User: A proline in a loop of the DUF427 domain-containing protein from sordariomyceta lies beneath this nanobody. What surrounds it?

Target: MSIRKLNVQTFPRPPLVERAPRHIQIKWHGQLIADVPPGEAYWVLETHHPPTYYIPPSLVRLPLATTPRSTFCEWKGTATYYSIMSPISAAETISNRIWAYNEPAKGYEAIKGYLAFYASPWECYVDGERAQPQPGDFYGGWVTSDVEGVVKGQWGTWDPVL

Starting nanobody: QWQLVESGGGLVQAGGSLRLSCTASGFTIRNKMLGWYRQTAGNEREWVALINQEDFTLYADSVKGRFTISRDNAKNTVYLQMNSLKPEDTAVYYCTAFELVGVIVTKEYWGQGTPVTVSS

This is the structural model for those sequences.
């Protein structure tokens, strides 16, 4: 098997958007809630970040509710955040672990409305490998064994300003 | 006017079975995500089972393997088959339907609930 190594220090700024050549699966409670064939997700590659995957909403089987949280990315624009359960039922609410750019900035139109998941608490897989969350649980990149280089979010010695 | 009407609740001994039914009127269930939630006294409602427009099902860990959600679009009805019942399954069970745009909930339909009591 030929695997492209993903050295995060070689990733560009501004971030690169391209079709991910990876099979993406997301499970919740052991059940497959997204199954995305290679080439149907996008990934966003930005220096010092593992890939962030953006999934077609038509392939996600969870009902989502919009939350009040938003964040701003200088490149991609404003992100809207979602929870996985109805706003009326708070039991097992997982808030703000899914986001999308519904009005992306120029250059990022390809990911308009695509859903990105933090690697936790979901059970996320890339080509069958369980992905780990980016360190520090602030950024939403997915860490797999083919990811190399220094990744933002580590405590104590690294995480430069901006 | 719309309604979701649950039936099939009641008293049952631990280890027993019940089948809940929920029939919609005033709207169709075909293109909706459907579910069962339950509520015990003093707690918030919790999801039990969901079934989407394509019959993909999702279950809470506490009921997986014991409960089965299904739908019959022609009868406008969703079901919950509850087997191997335990006293902790005692709750009021609510039927729900979710109207979606893409995956985003835009409207929720709720039944009035049907009580289930599981005696030890």
């Amino acid at each position: 098997m030929s695997i492209r190594k993903l050295n995060v220090q070689t990733f560009p700024r501004p971030p690169l958007v391209e079709r991910a050549p990876r099979h993406i699966q997301i499970k919740w409670h052991g059940q497959l809630i997204a199954d995305v064939p290679p080439g149907e997700a996008y990934w966003v590659l930005e220096t010092h970040h593992p890939p962030t995957y953006y999934i077609p909403p038509s392939l996600v089987r969870l009902p989502l509710a919009t939350t009040p949280r938003s964040t701003f990315c200088e490149w991609k624009g404003t992100a809207t955040y979602y929870s996985i359960m109805s706003p009326i039922s708070a039991a097992e609410t997982i808030s703000n672990r899914i986001w999308a750019y519904n009005e992306p900035a120029k250059g990022y139109e390809a990911i308009k409305g695509y859903l990105a998941f933090y690697a936790s608490p979901w059970e996320c897989y890339v080509d069958g490998e369980r992905a780990q969350p980016q360190p520090g649980d602030f950024y939403g990149g997915w860490v797999t064994s083919d990811v190399e280089g220094v990744v933002k979010g580590q405590w104590g010695t690294w995480d430069p300003v901006l | 006017q719309w309604q979701l009407v649950e039936s099939g609740g009641g008293l049952v001994q631990a280890g027993g079975s019940l089948r809940l039914s929920c029939t919609a009127s005033g709207f169709t269930i075909r293109n909706k995500m459907l579910g069962w939630y339950r509520q015990t006294a003093g707690n918030e409602r919790e999801w039990v089972a969901l079934i989407n427009q394509e019959d993909f099902t999702l279950y809470a860990d506490s009921v997986k393997g014991r409960f089965t959600i299904s739908r019959d679009n022609a009868k406008n009805t969703v079901y919950l088959q509850m087997n191997s019942l335990k006293p902790e399954d005692t709750a009021v069970y609510y039927c729900t339907a979710f109207e979606l745009v893409g995956v985003i909930v835009t409207k929720e339909y709720w039944g009035q609930g049907t009580p289930v009591t599981v005696s030890s």

Model: That is target Pro63, numbering each chain sequentially, and all three binder CDR loops meet it. Beside it, CDR3 forms backbone hydrogen bonds with target Leu64. Every structure and outcome here is computed; nothing has been made or measured.

User: What does the binder mutant p.Tyr59Asn + p.Phe98Tyr do?

Model: Tyr59 in CDR2 makes a backbone hydrogen bond to target Gln31; Phe98 in CDR3 touches target Ser86. The modelled interface improves, making this the incumbent, the design later swaps build on. Asn59 loses the bond, but binder Tyr98 and Leu100 reach target Pro63, which may outweigh that.

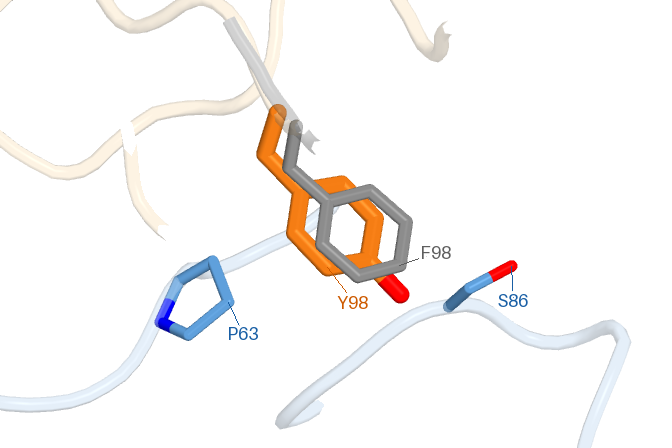
Swap p.Phe98Tyr beside target Pro63 and Ser86, with the old side chain gray, the new orange and the target blue. Only one of the repeated predictions is pictured each time, with dashes for its possible hydrogen bonds; only those that persist from model to model count as bonds in the text.

User: And p.Leu50Met + p.Thr57Ser?

Model: In CDR2, Leu50 rests on target Leu62 and Pro63, while Thr57 grazes target Gln31. This is expected to reduce affinity. The pose shifts, Ser57 has no lasting contact, and Met50 leaves the proline, perhaps fitting less snugly than branched leucine.

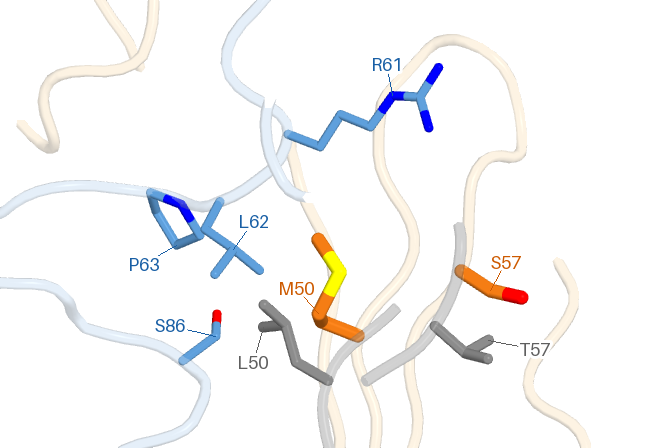
Swaps p.Leu50Met + p.Thr57Ser near target Leu62 and Pro63.

User: What about p.Phe56Asn + p.Tyr98Glu?

Model: Phe56 in CDR2 covers target Gln31, Leu32 and Arg61; Tyr98 meets target Pro63 and Ser86. The modelled interface deteriorates sharply. No reliable pose emerges, possibly because two packing rings give way to polar groups.

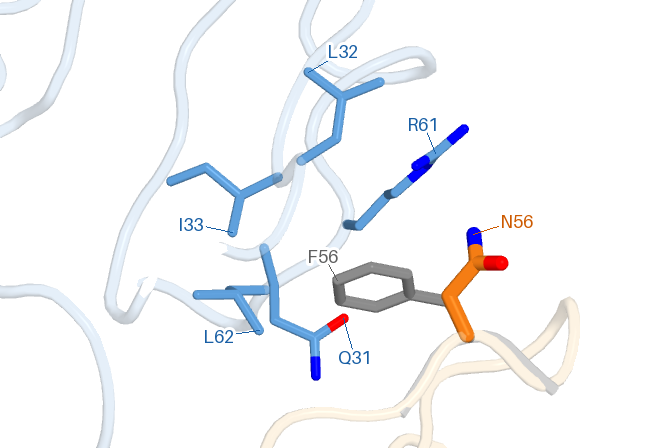
Swap p.Phe56Asn near target Gln31 and Arg61.

User: Next, p.Phe56Ala + p.Ile104Leu?

Model: Besides that same phenylalanine, this changes CDR3's Ile104, which lies against target Leu64 and Tyr82. It is expected to reduce affinity greatly. Placement becomes uncertain; losing the ring and moving a branch could both loosen packing.

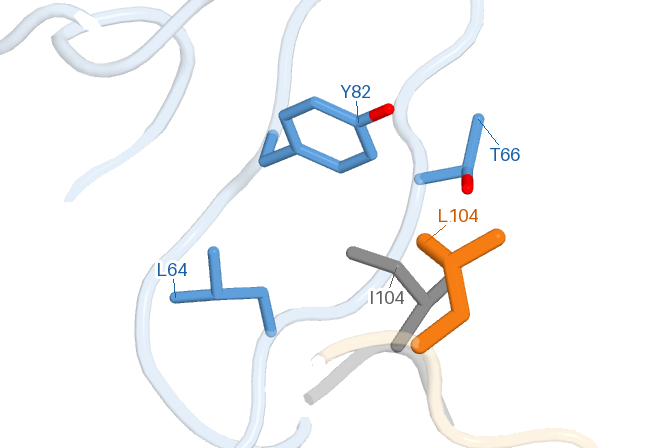
Swap p.Ile104Leu near target Leu64 and Tyr82.

User: How about p.Thr57Ser + p.Leu58Arg?

Model: Thr57 skims target Gln31; its neighbor Leu58 nestles among target Trp28, Gln31 and Leu62. The modelled interface deteriorates severely, with no settled pose. Arginine's charge may suit this partly oily patch poorly.

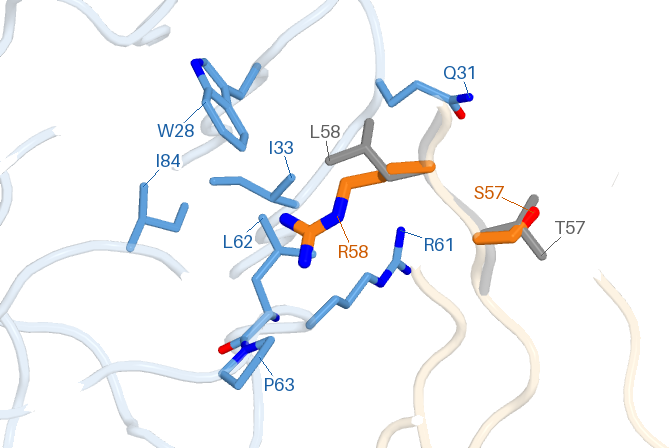
Swaps p.Thr57Ser + p.Leu58Arg near target Trp28, Gln31 and Leu62.

User: And p.Tyr98Arg + p.Val105Thr?

Model: Both original CDR3 residues touch target Pro63, and Val105 pairs backbones with target Leu64. The mutant is expected to reduce affinity steeply. Its pose is unresolved; added charge and polarity around the proline may be responsible.

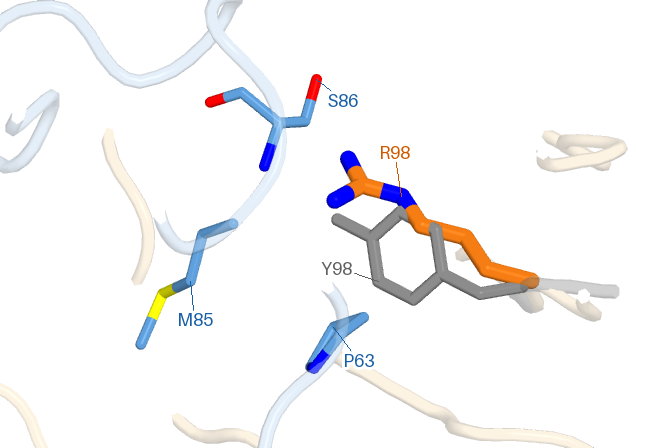
Swap p.Tyr98Arg near target Pro63 and Ser86.

User: What of p.Tyr98Asn + p.Ile104Val?

Model: Tyr98 spans target Pro63 and Ser86; Ile104 spans target Leu64 and Tyr82. Here the modelled interface deteriorates. Asn98 loses steady contact and Val104 keeps only the tyrosine, suggesting that the shorter side chains lack reach.

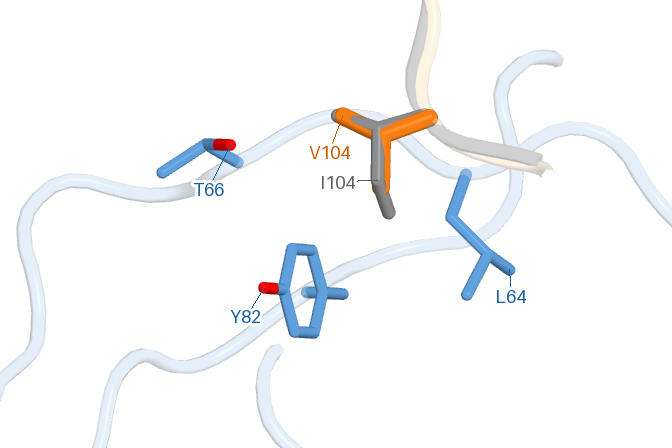
Swap p.Ile104Val near target Leu64 and Tyr82.

User: Then p.Asn59Val + p.Val105Trp?

Model: Asn59 brushes target His29 and Gln31; Val105 sits against target Pro63 and Leu64. These swaps are expected to reduce affinity greatly. No dependable pose remains, perhaps because tryptophan crowds the backbone pairing.

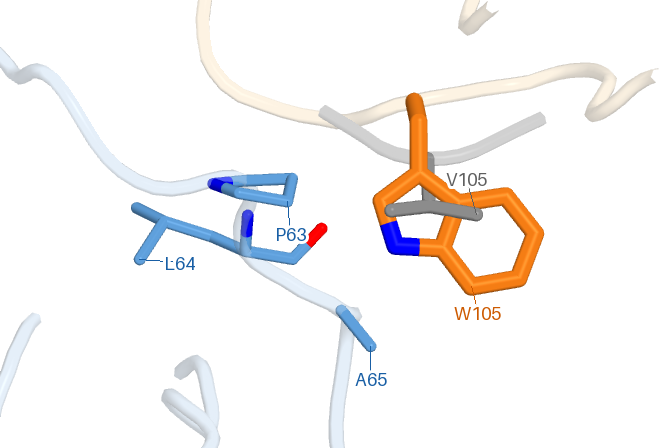
Swap p.Val105Trp near target Pro63 and Leu64.

User: How does p.Asn52Met + p.Tyr98Phe fare?

Model: Asn52 in CDR2 just reaches target Arg61, and Tyr98 lies on target Pro63 and Ser86. The modelled interface deteriorates markedly. Met52 leans on the arginine, but Phe98 moves to target Met85 and binder Leu100 also leaves the proline, a plausible cost.

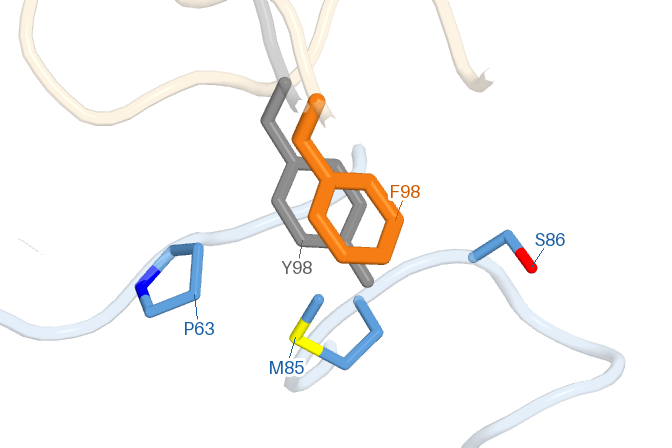
Swap p.Tyr98Phe near target Pro63 and Met85.

User: And p.Asn52Val + p.Lys107Gly?

Model: Asn52 grazes target Arg61; CDR3's Lys107 has no steady partner. This is expected to reduce affinity. Their own contacts hardly change, yet binder Tyr98 and Leu100 slip off target Pro63. Glycine might loosen the loop.

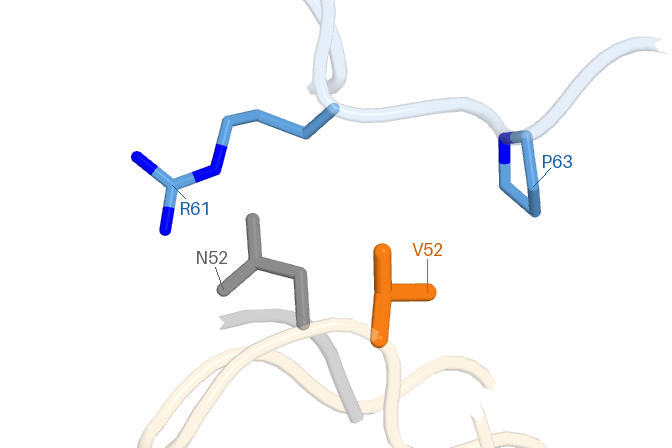
Swap p.Asn52Val near target Arg61 and Pro63.

User: What about p.Phe56Glu + p.Leu58Trp?

Model: Both old residues contact target Gln31, with Phe56 also on target Arg61. The modelled interface deteriorates badly. Yet Glu56 forms a salt bridge with that arginine and Trp58 hydrogen-bonds to target Leu32's backbone, so the new contacts don't explain it.

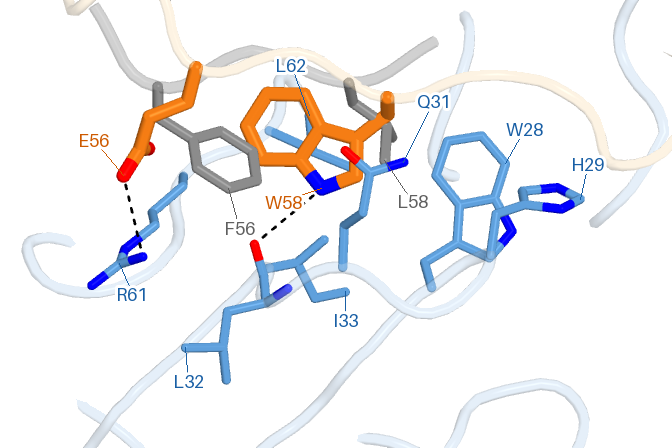
Swaps p.Phe56Glu + p.Leu58Trp near target Gln31, Leu32 and Arg61.

User: Next, p.Leu58Arg + p.Val105Ala?

Model: Leu58 occupies the patch by target Leu62; Val105 adjoins target Pro63 and Leu64. Together the swaps are expected to reduce affinity sharply. Placement is unclear, plausibly reflecting buried charge and thinner packing.

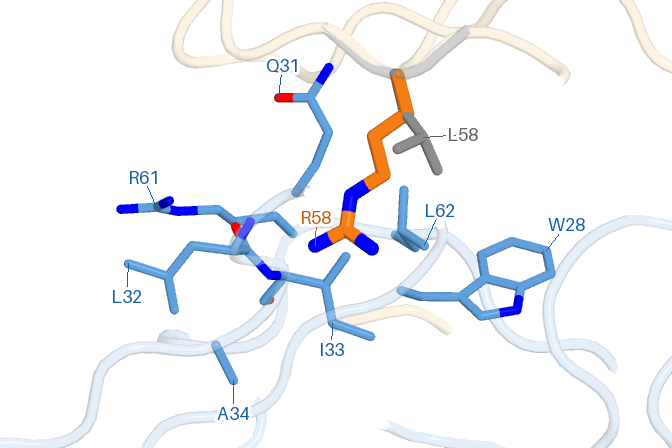
Swap p.Leu58Arg near target Trp28 and Leu62.

User: And p.Phe56Leu + p.Val105Glu?

Model: Phe56 lies along target Gln31, Leu32 and Arg61; Val105 borders target Leu64. The modelled interface deteriorates greatly, leaving no trustworthy pose. Leucine lacks a flat face, and glutamate probably dislikes nonpolar neighbors.

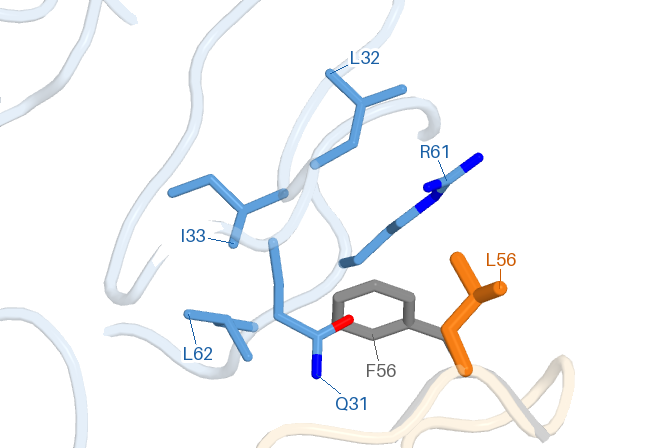
Swap p.Phe56Leu near target Gln31 and Arg61.

User: How about p.Leu58Phe + p.Tyr98Leu?

Model: Leu58 touches target Trp28, Gln31 and Leu62; Tyr98 touches target Pro63 and Ser86. This mutant is expected to enhance affinity greatly and becomes the incumbent. Phe58 meets target Gln31, Arg61 and Leu62, while Leu98 bridges target Pro63 and Met85. The pose shifts, bringing binder framework Trp47 onto target Ser86 and Pro87. Better hydrophobic fit seems likely, though neither swap is isolated.

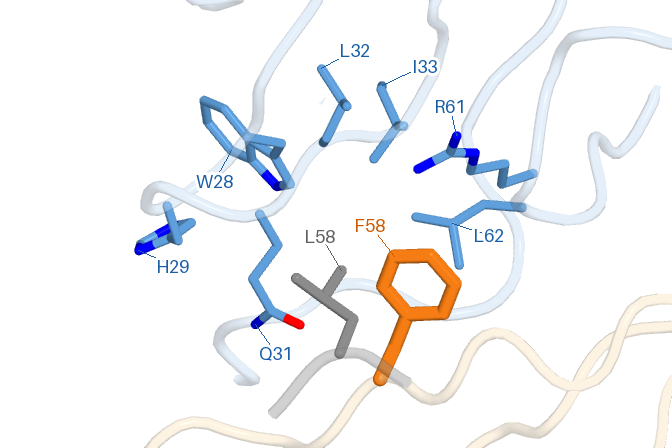
Swap p.Leu58Phe near target Gln31, Arg61 and Leu62.

User: Then p.Glu54Asn + p.Phe56Tyr?

Model: Glu54 in CDR2 has no regular partner, and Phe56 now rests on target Arg61. Predicted affinity is about unchanged, so the incumbent stays. Tyr56 keeps that packing and adds a hydrogen bond, which may merely replace one with water.

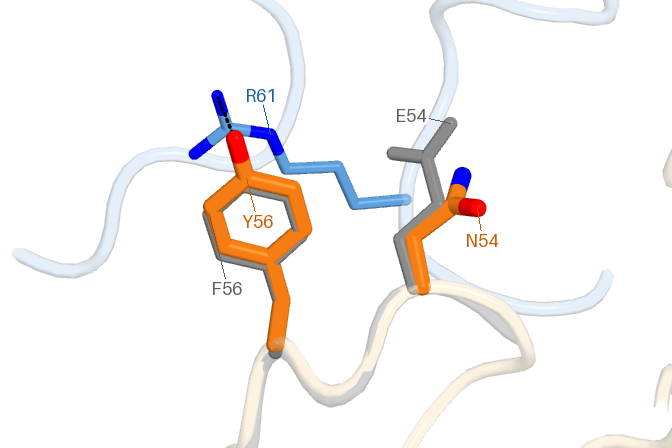
Swaps p.Glu54Asn + p.Phe56Tyr near target Arg61.

User: What of p.Phe56Leu + p.Val103Leu?

Model: Phe56 contacts target Arg61; CDR3's Val103 tucks among target Pro57, Val60 and Leu64. The modelled interface deteriorates severely, without a convincing pose. The missing ring or an overfilled pocket could account for it.

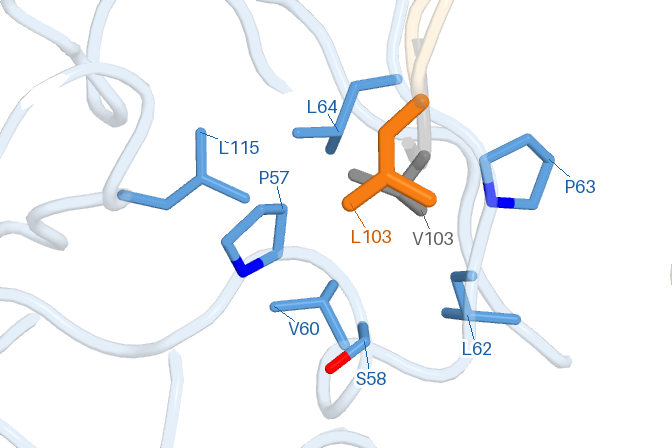
Swap p.Val103Leu near target Pro57, Val60 and Leu64.

User: And p.Phe58Thr + p.Glu108Met?

Model: Phe58 covers target Gln31, Arg61 and Leu62; CDR3's Glu108 touches target Met85. The modelled interface improves, giving a new incumbent. Thr58 hydrogen-bonds to target Gln31 and reaches target Pro87 and Ile88, while Met108 has no lasting contact. Binder Thr57 adds a backbone bond to that glutamine, so polar pairing may explain the gain.

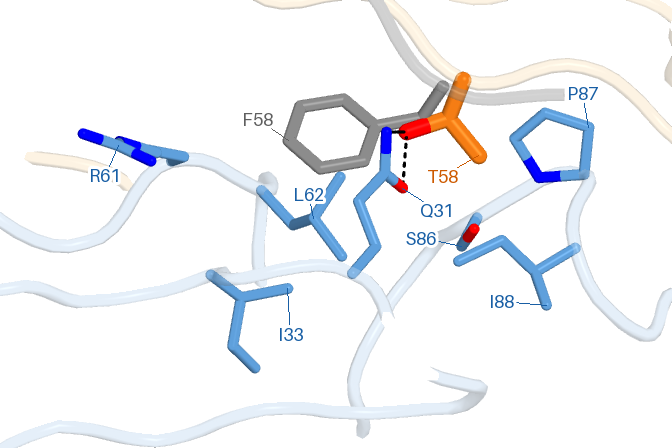
Swap p.Phe58Thr near target Gln31, Pro87 and Ile88.

User: Which design leads overall?

Model: That incumbent. Relative to the start, it carries p.Leu58Thr + p.Tyr59Asn + p.Phe98Leu + p.Glu108Met, together expected to enhance affinity greatly.

Its sequence: QWQLVESGGGLVQAGGSLRLSCTASGFTIRNKMLGWYRQTAGNEREWVALINQEDFTTNADSVKGRFTISRDNAKNTVYLQMNSLKPEDTAVYYCTALELVGVIVTKMYWGQGTPVTVSS

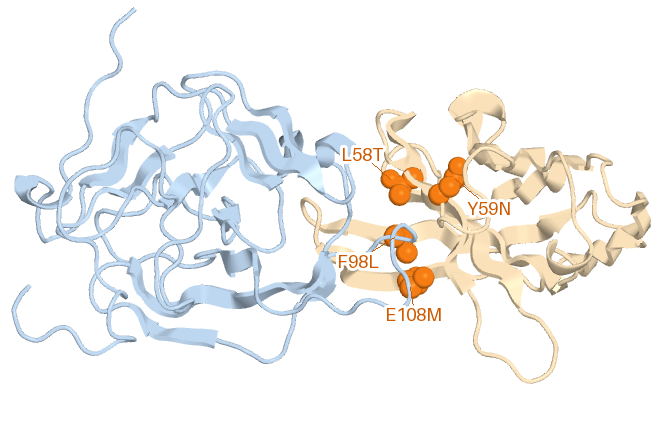
The whole complex, target pale blue and binder pale orange, with side chains differing from the start as orange spheres.

User: What does this target want from a binder?

Model: The predictions favor beta-branched, nonpolar residues in binder CDR3: Val103 and Val105 pairing backbones with target Leu64, and Ile104 against target Tyr82. Binder Met33, Leu50 and Leu98 cover target Pro63, while binder Trp47 lies along target Met85 to Pro87. In CDR2, they favor an aromatic ring at 56 against target Arg61, and threonine at 58 bonding to target Gln31, with phenylalanine also accommodated.

They disfavor charge at binder positions 56, 58, 98 and 105, and reshaped side chains at 103 to 105. Because the swaps come in pairs, each single-position preference remains an inference.